Mutating a minibinder against a bacterial response regulator

The binder covers a patch of a bacterial response regulator where a helix, displaying valines and tyrosines among polar and charged residues, adjoins a glutamate-bearing loop. An arginine from another helix lies close by.

Target sequence: MHLTIEKENLVVKRGDEVINLTKREYELLLTLMENINVVLARDVLLNKVWGYESEVETNVVDVYIRYLRNKIDRPGEKSYIQTVRGTGYVIRS

Starting binder sequence: MSLLERIDKLIMDNRPELVSIIKKRISYLGPKKSQKLAEDIVDILPVITYKGGKVDEVLAKVKGKHAELVKKIAKEFYEILKKLAQ

Computed backbone of the complex, before any changes:
């Protein structure tokens, strides 16, 4: 079972299961998956997903990572998204 | 479910509606800016629940050209949602 993104249709799949993501969740997951094995800092993720001129607070990244994990992770298995304490988030191969 | 978890659920279950209501209130900023700012304001709300309901702590970190408007509306809507969740 693996996680895939079909960019043309904005579709996220885990195996054969379609996972419905909000726009923010989709953009966050896409950013991480386009940068496999690269730890992306919270401010980098904030700028890529919410934009440089956003008026949100940096912790919004942590909030949406939680929402994303709740939707894509399988019970009893390690999260696809790893936290690197003090730095940010990564998806590893 | 805790009060904070109920508030968080109300925010996320109603995100499109919250964005729409706030966008209408600030529509004088034009359609693109009001949409973007409304989305930003709504996304502050779950940061408040994530930080244990510490409204003033979270809002103190809001910066930008419209920071005072953003803080005012975010606080107002958080308090409404908090009442509804009780």
């Amino acid at each position: 079972m693996h996680l895939t993104i079909e960019k043309e249709n904005l579709v996220v799949k885990r195996g054969d299961e379609v996972i419905n993501l909000t726009k923010r969740e989709y953009e966050l997951l896409l950013t991480l998956m386009e940068n496999i094995n690269v730890v992306l800092a919270r401010d980098v993720l904030l700028n890529k997903v919410w934009g440089y001129e956003s008026e949100v607070e940096t912790n919004v990244v942590d909030v949406y990572i939680r929402y994303l994990r709740n939707k894509i992770d399988r019970p009893g298995e390690k999260s696809y998204i790893q936290t690197v304490r003090g730095t940010g988030y990564v998806i590893r191969s | 479910m805790s009060l904070l978890e109920r508030i968080d659920k109300l925010i996320m279950d109603n995100r499109p509606e919250l964005v729409s209501i706030i966008k209408k209130r600030i529509s004088y900023l034009g359609p693109k800016k009001s949409q973007k700012l409304a989305e930003d304001i709504v996304d502050i709300l779950p940061v408040i629940t994530y930080k244990g309901g510490k409204v003033d702590e979270v809002l103190a970190k809001v910066k930008g050209k419209h920071a005072e408007l953003v803080k005012k509306i975010a606080k107002e809507f958080y308090e409404i949602l908090k009442k509804l969740a009780q």

The binder has 86 residues in four helices, with helix 2 supplying most of the contacts. Each step mutates the current lead, the best design so far. All structures and outcomes here come from computer predictions assessed at the interface, not from measurements.

Step 1 makes Y50→E and K63→Q. Y50 on helix 2 rests against target D62 and V63, while loop residue K63 grazes target E55. The variant ranks lower and is dropped. E50 forms a salt bridge with target R66 but leaves D62, suggesting that a charge pair does not replace the ring's packing.

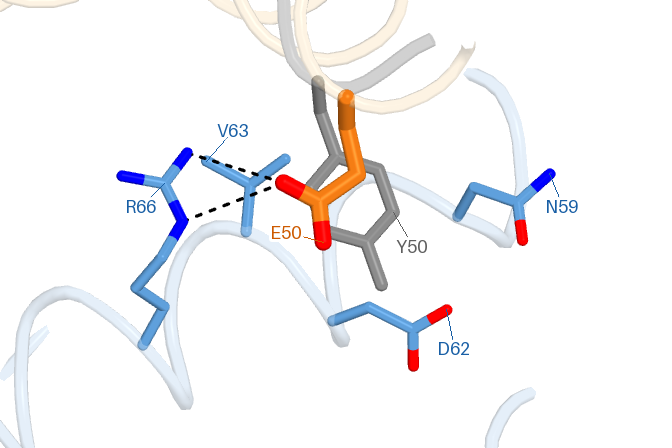
Y50→E near target D62, V63 and R66, with the old side chain gray, the new one orange and target residues blue. Only one of the repeated predictions is pictured each time, with dashes for its possible hydrogen bonds; the discussion ignores those that don't recur across predictions.

Step 2 pairs P46→L, at a helix 2 proline touching target V63, with K63→R beside target E55. This is expected to enhance affinity and gives a new current lead. L46 reaches target Y64 and Y67, while R63 remains peripheral. Leucine plausibly helps by covering the aromatic rings and suiting a helix better, though the two mutations are not separated.

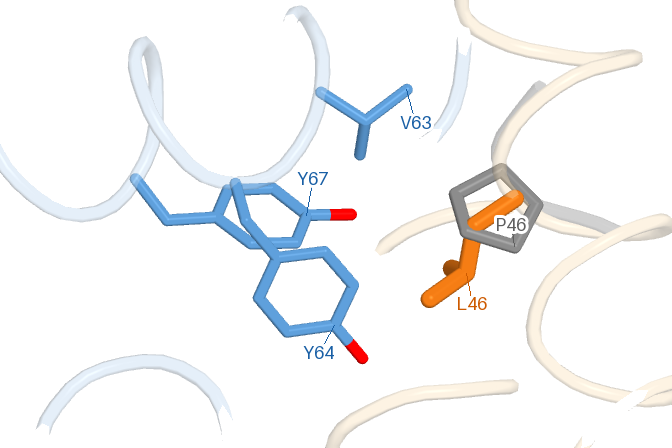
P46→L with target V63, Y64 and Y67.

Step 3 tries L46→P and Y50→F. L46 lies against target Y64 and Y67, and Y50 against target D62, V63 and R66. The result is inferior by the score. F50 keeps the same partners, but P46 retreats to target V63, making lost contact with the tyrosines the likelier cause.

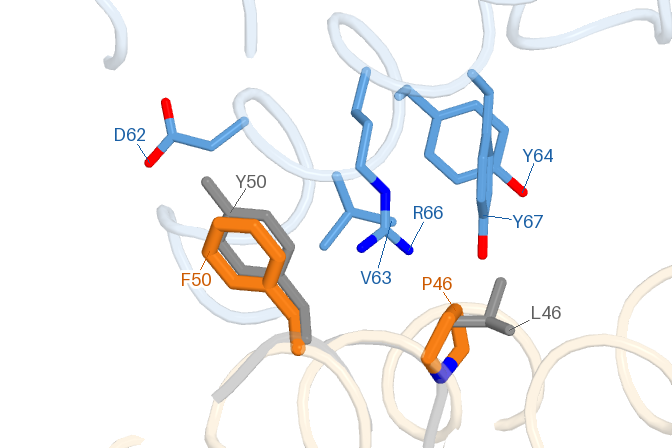
Y50→F and L46→P with target D62, V63, Y64, R66 and Y67.

Step 4 combines K36→R with L46→N. K36 on helix 2 hydrogen-bonds to the backbone of target W50, and L46 covers the two target tyrosines. Predicted affinity is greatly reduced. R36 switches to target E53, while N46 hydrogen-bonds to target Y67 but misses Y64. Either the redirected bond or the loss of nonpolar cover could be responsible.

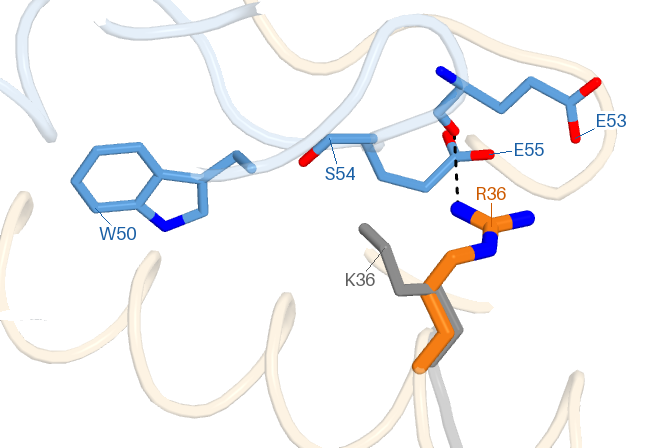
K36→R with target W50, E53, S54 and E55.

Step 5 introduces V47→T and Y50→R on helix 2, where V47 contacts target N59 and V60, and Y50 spans target D62, V63 and R66. The design ranks far lower. No reliable binding arrangement emerges, so new contacts cannot be read. Added polarity may suit the target's valines poorly.

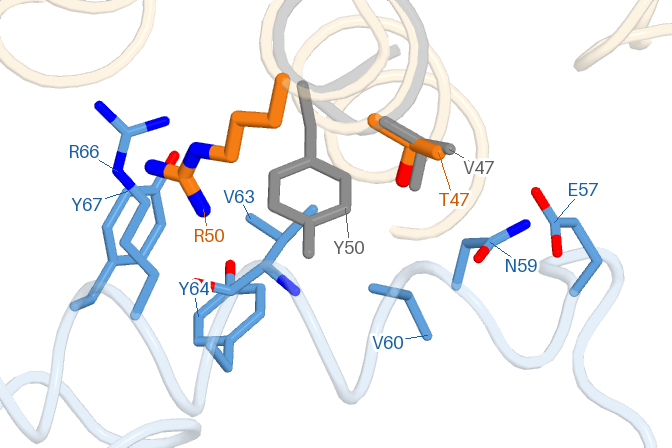
Y50→R and V47→T, overlaid on the earlier design's pose, near target N59, V60, V63 and R66.

Step 6 makes D40→L and K51→E, also on helix 2. D40 lies along target S54, E55 and V56, bonding to the E55 backbone, and K51 brushes target N59. The pair is far inferior by the score. The binder shifts, placing L40 against target Y52 and V56 and pairing E51 with target R66. Losing the aspartate's anchor, or gaining a competing salt bridge, may pull it out of position.

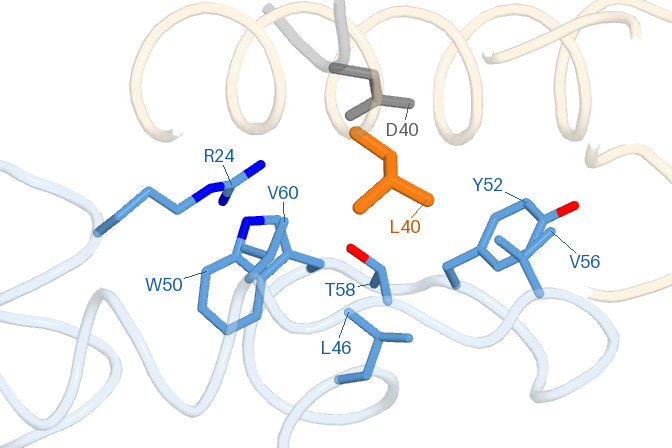
D40→L with target R24, W50, Y52 and V56.

Step 7 brings M12→Q on helix 1 and V70→A on helix 4, whose old side chains touch target Y67 and E55 respectively. The variant ranks higher and becomes the current lead. Both contacts persist, and binder V62 and the K65 backbone now also engage target E55. The smaller alanine may let the binder's loop settle closer, but glutamine could contribute too.

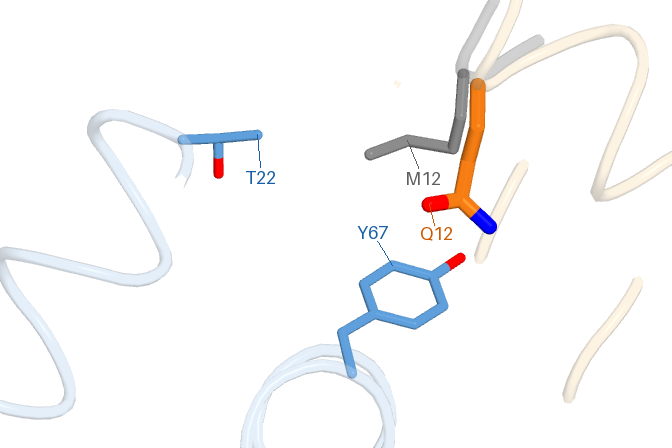
M12→Q with target T22 and Y67.

Step 8 tests L46→V, at the contact with target Y64 and Y67, and K65→E, in the loop whose backbone bonds to target E55. These mutations are expected to reduce affinity. The backbone bond survives, but V46 reaches only target V63. Valine is probably too short to span the tyrosines.

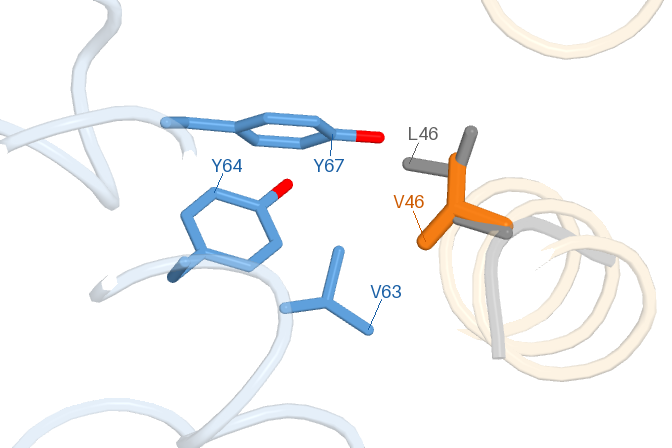
L46→V with target V63, Y64 and Y67.

Step 9 makes L37→F on helix 2, with A67→P and A70→I on helix 4. L37 and A70 sit against target E55, which A67 only skims. This design ranks lower. All three keep these relationships, but binder K36 trades the backbone of target W50 for that of E53. Extra bulk around the target loop may disturb its fit.

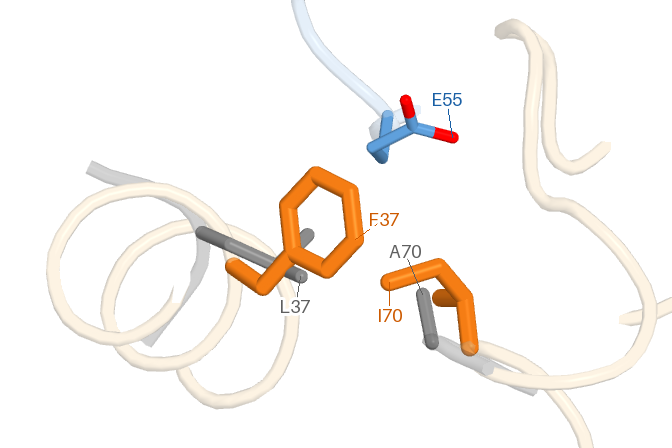
L37→F and A70→I with target E55.

Step 10 applies D8→V and K36→L. D8 on helix 1 makes a salt bridge with target R66 and a hydrogen bond with target Y67, while K36 bonds to the target W50 backbone. A large reduction in affinity is predicted. V8 merely rests on target Y67, and L36 finds no lasting partner. The likely cost is the polar bonds that neither new side chain can make.

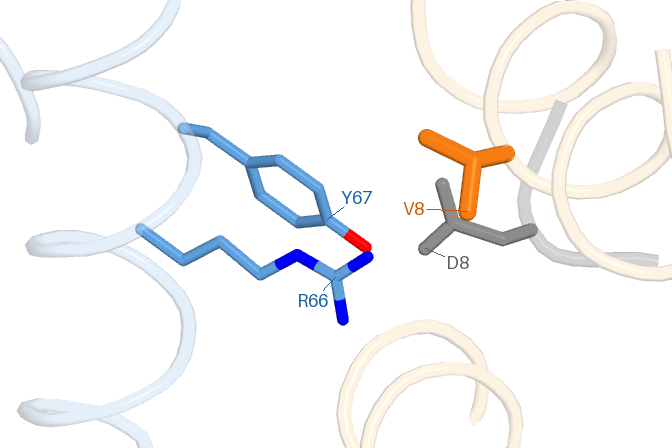
D8→V with target R66 and Y67.

Step 11 joins Y50→W, at the ring covering target D62, V63 and R66, with K51→H at the fringe of target N59. The variant is much inferior by the score. Binder W50 leaves target D62 and bonds to Y67, H51 bonds to target N59, and binder D8 loses its bridge to target R66. The larger ring may disrupt more than the new hydrogen bonds repay.

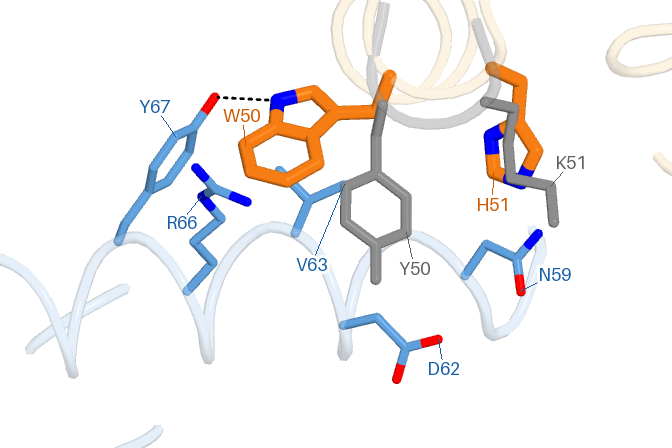
Y50→W and K51→H with target N59, D62, V63, R66 and Y67.

Step 12 makes R15→Y, V47→N and K51→Y. R15 on helix 1 hydrogen-bonds to target Y64, V47 sits on target N59 and V60, and K51 lightly meets that asparagine. The combination ranks far lower. Y51 gains bonds to target N59 and D62, but Y15 scarcely reaches target Y64, and N47 keeps only target V60. Gains at the edge apparently cannot offset those losses.

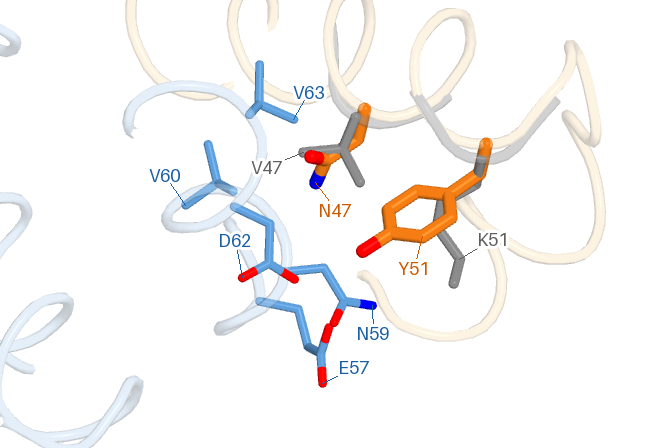
V47→N and K51→Y with target N59, V60 and D62.

Step 13 introduces K61→R on helix 3, where lysine leans on target E57, plus E79→K and L81→V at helix 4 sites without stable target contacts. The design is superior by the score and becomes the current lead. R61 adds a salt bridge to target E57, while the other two stay off the interface. That bridge is the most direct explanation, although changes in overall charge or helix packing may matter.

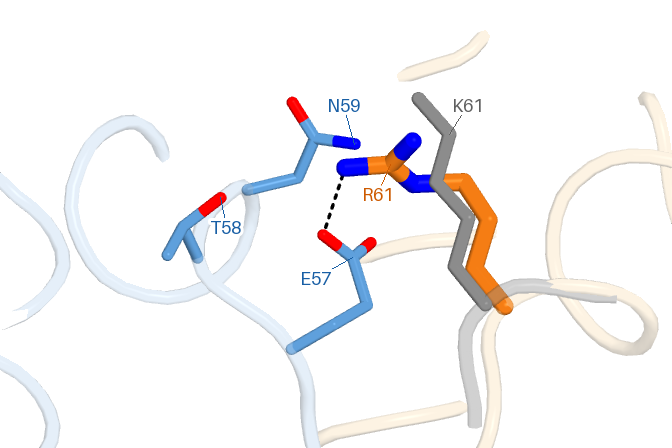
K61→R with target E57, T58 and N59.

Step 14 combines K32→E, Y50→N and A67→K. K32 on helix 2 has no regular target partner, Y50 covers target D62, V63 and R66, and A67 grazes target E55. The variant ranks far lower. The binder cannot be placed with confidence, possibly because the ring is gone or lysine crowds the target loop.

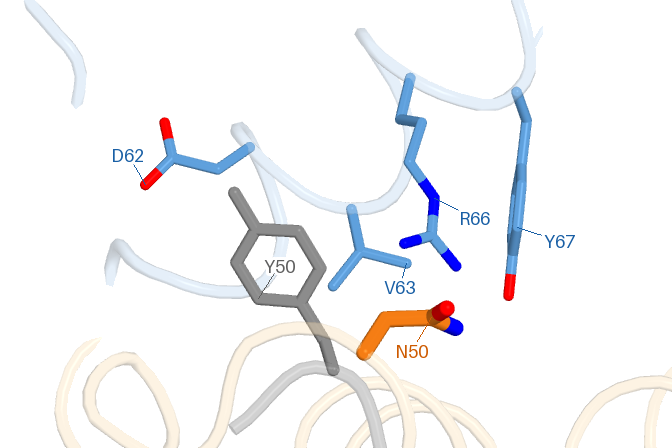
Y50→N, overlaid on the earlier design's pose, with target D62, V63, R66 and Y67.

Step 15 tries I26→V on helix 1 with A67→K and K71→R on helix 4. A67 just reaches target E55, and the others make no consistent target contact. The result is far inferior by the score, and its placement is uncertain. Sharing A67→K with the previous step makes that mutation a suspect, without isolating it.

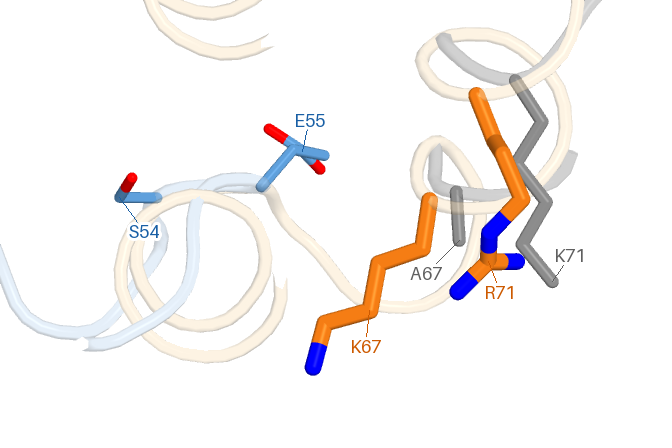
K71→R and A67→K, overlaid on the earlier design's pose, with target S54 and E55.

Step 16 makes P16→D on helix 1, with S34→A and T49→A on helix 2, none at a lasting target contact. Predicted affinity is essentially unchanged, and the current lead stays. The replacements also leave the target alone, which probably explains the neutral result.

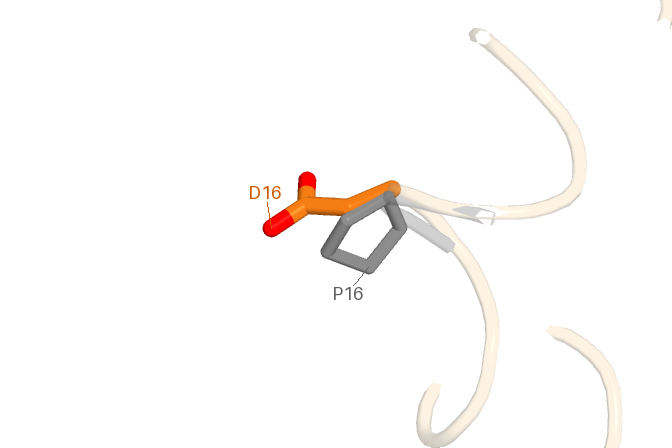
P16→D, with no target residue near enough to draw.

Step 17 pairs Y50→N, over target D62, V63 and R66, with A67→K beside target E55. The design ranks far lower, with no dependable pose. The drop in step 14 therefore does not require K32→E, though the shares of these two mutations remain unresolved.

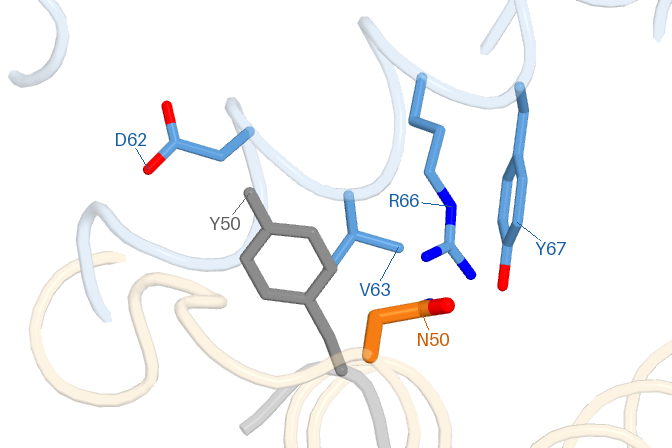
Y50→N, superimposed on the earlier design's pose, near target D62, V63, R66 and Y67.

Step 18 makes D43→L and R61→Y. D43 on helix 2 forms a salt bridge with target R24, hydrogen-bonds to target W50 and Y64, and touches target V60. R61 pairs with target E57. The mutations are expected to reduce affinity sharply. No trustworthy pose results, perhaps because leucine cannot sustain the polar network and tyrosine lacks arginine's charge.

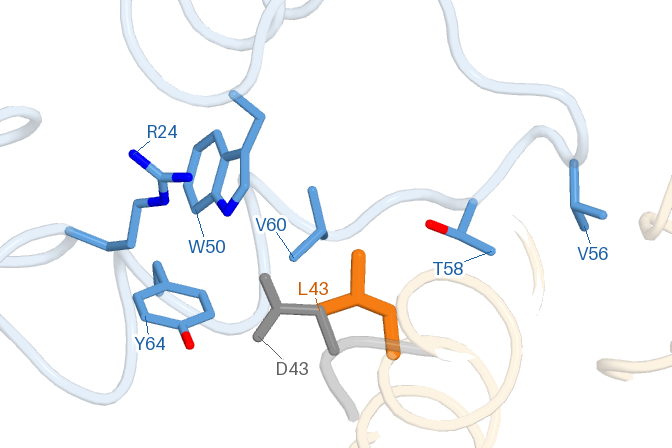
D43→L, overlaid on the earlier design's pose, with target R24, W50, V60 and Y64.

Step 19 combines Q12→L, at a contact with target Y67, and R61→Y, at the salt bridge with target E57. This variant ranks far lower. Both residues still touch their partners, but the bridge disappears, as do the bond from binder R63 to the target V56 backbone and the contact of binder Y50 with target R66. The missing charge is a plausible cause, although L12 may share responsibility.

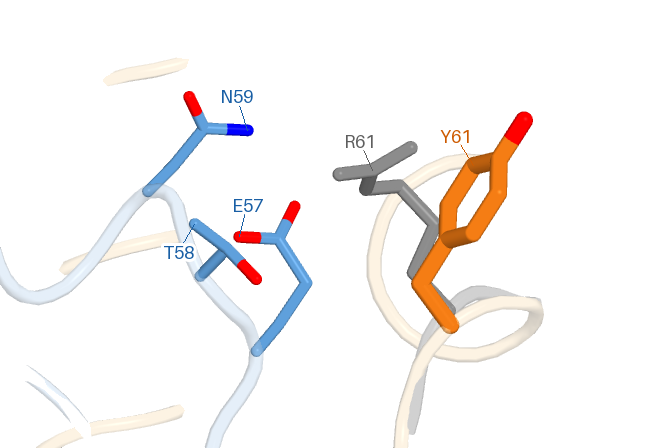
R61→Y with target E57, T58 and N59.

The best design overall is the one from step 13, carrying M12→Q, P46→L, K61→R, K63→R, V70→A, E79→K and L81→V. It ranks far higher than the start, and its interface is predicted with confidence.

Final binder sequence: MSLLERIDKLIQDNRPELVSIIKKRISYLGPKKSQKLAEDIVDILLVITYKGGKVDEVLARVRGKHAELAKKIAKEFYKIVKKLAQ

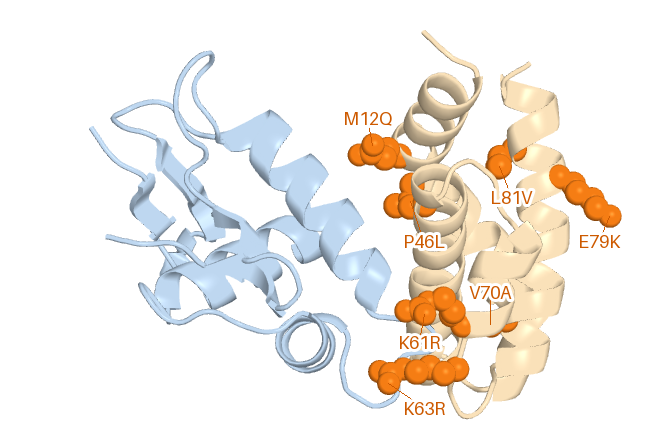
The final complex, with the target pale blue, the binder pale orange and side chains that differ from the start as orange spheres.

Along the target's helix, the predictions favor fitted nonpolar packing: binder L46 across target Y64 and Y67, V47 on target N59 and V60, and Y50 over target D62, V63 and R66. Around this they favor polar anchors, with binder D40 and D43 facing target R24, D8 bonding to target Y67, R15 to target Y64, K36 to the target W50 backbone, and R61 pairing with target E57. Target E55 is best accommodated by the binder's loop backbone, with small residues at binder positions 67 and 70.

Since the mutations come in groups, each preference is an inference. The predictions disfavor shorter or polar residues at binder position 46, polar ones at 47, replacing Y50, swapping charged anchors for uncharged side chains, and adding bulk near target E55. They favor keeping this packing and its anchors over trading them for new bonds at the edge.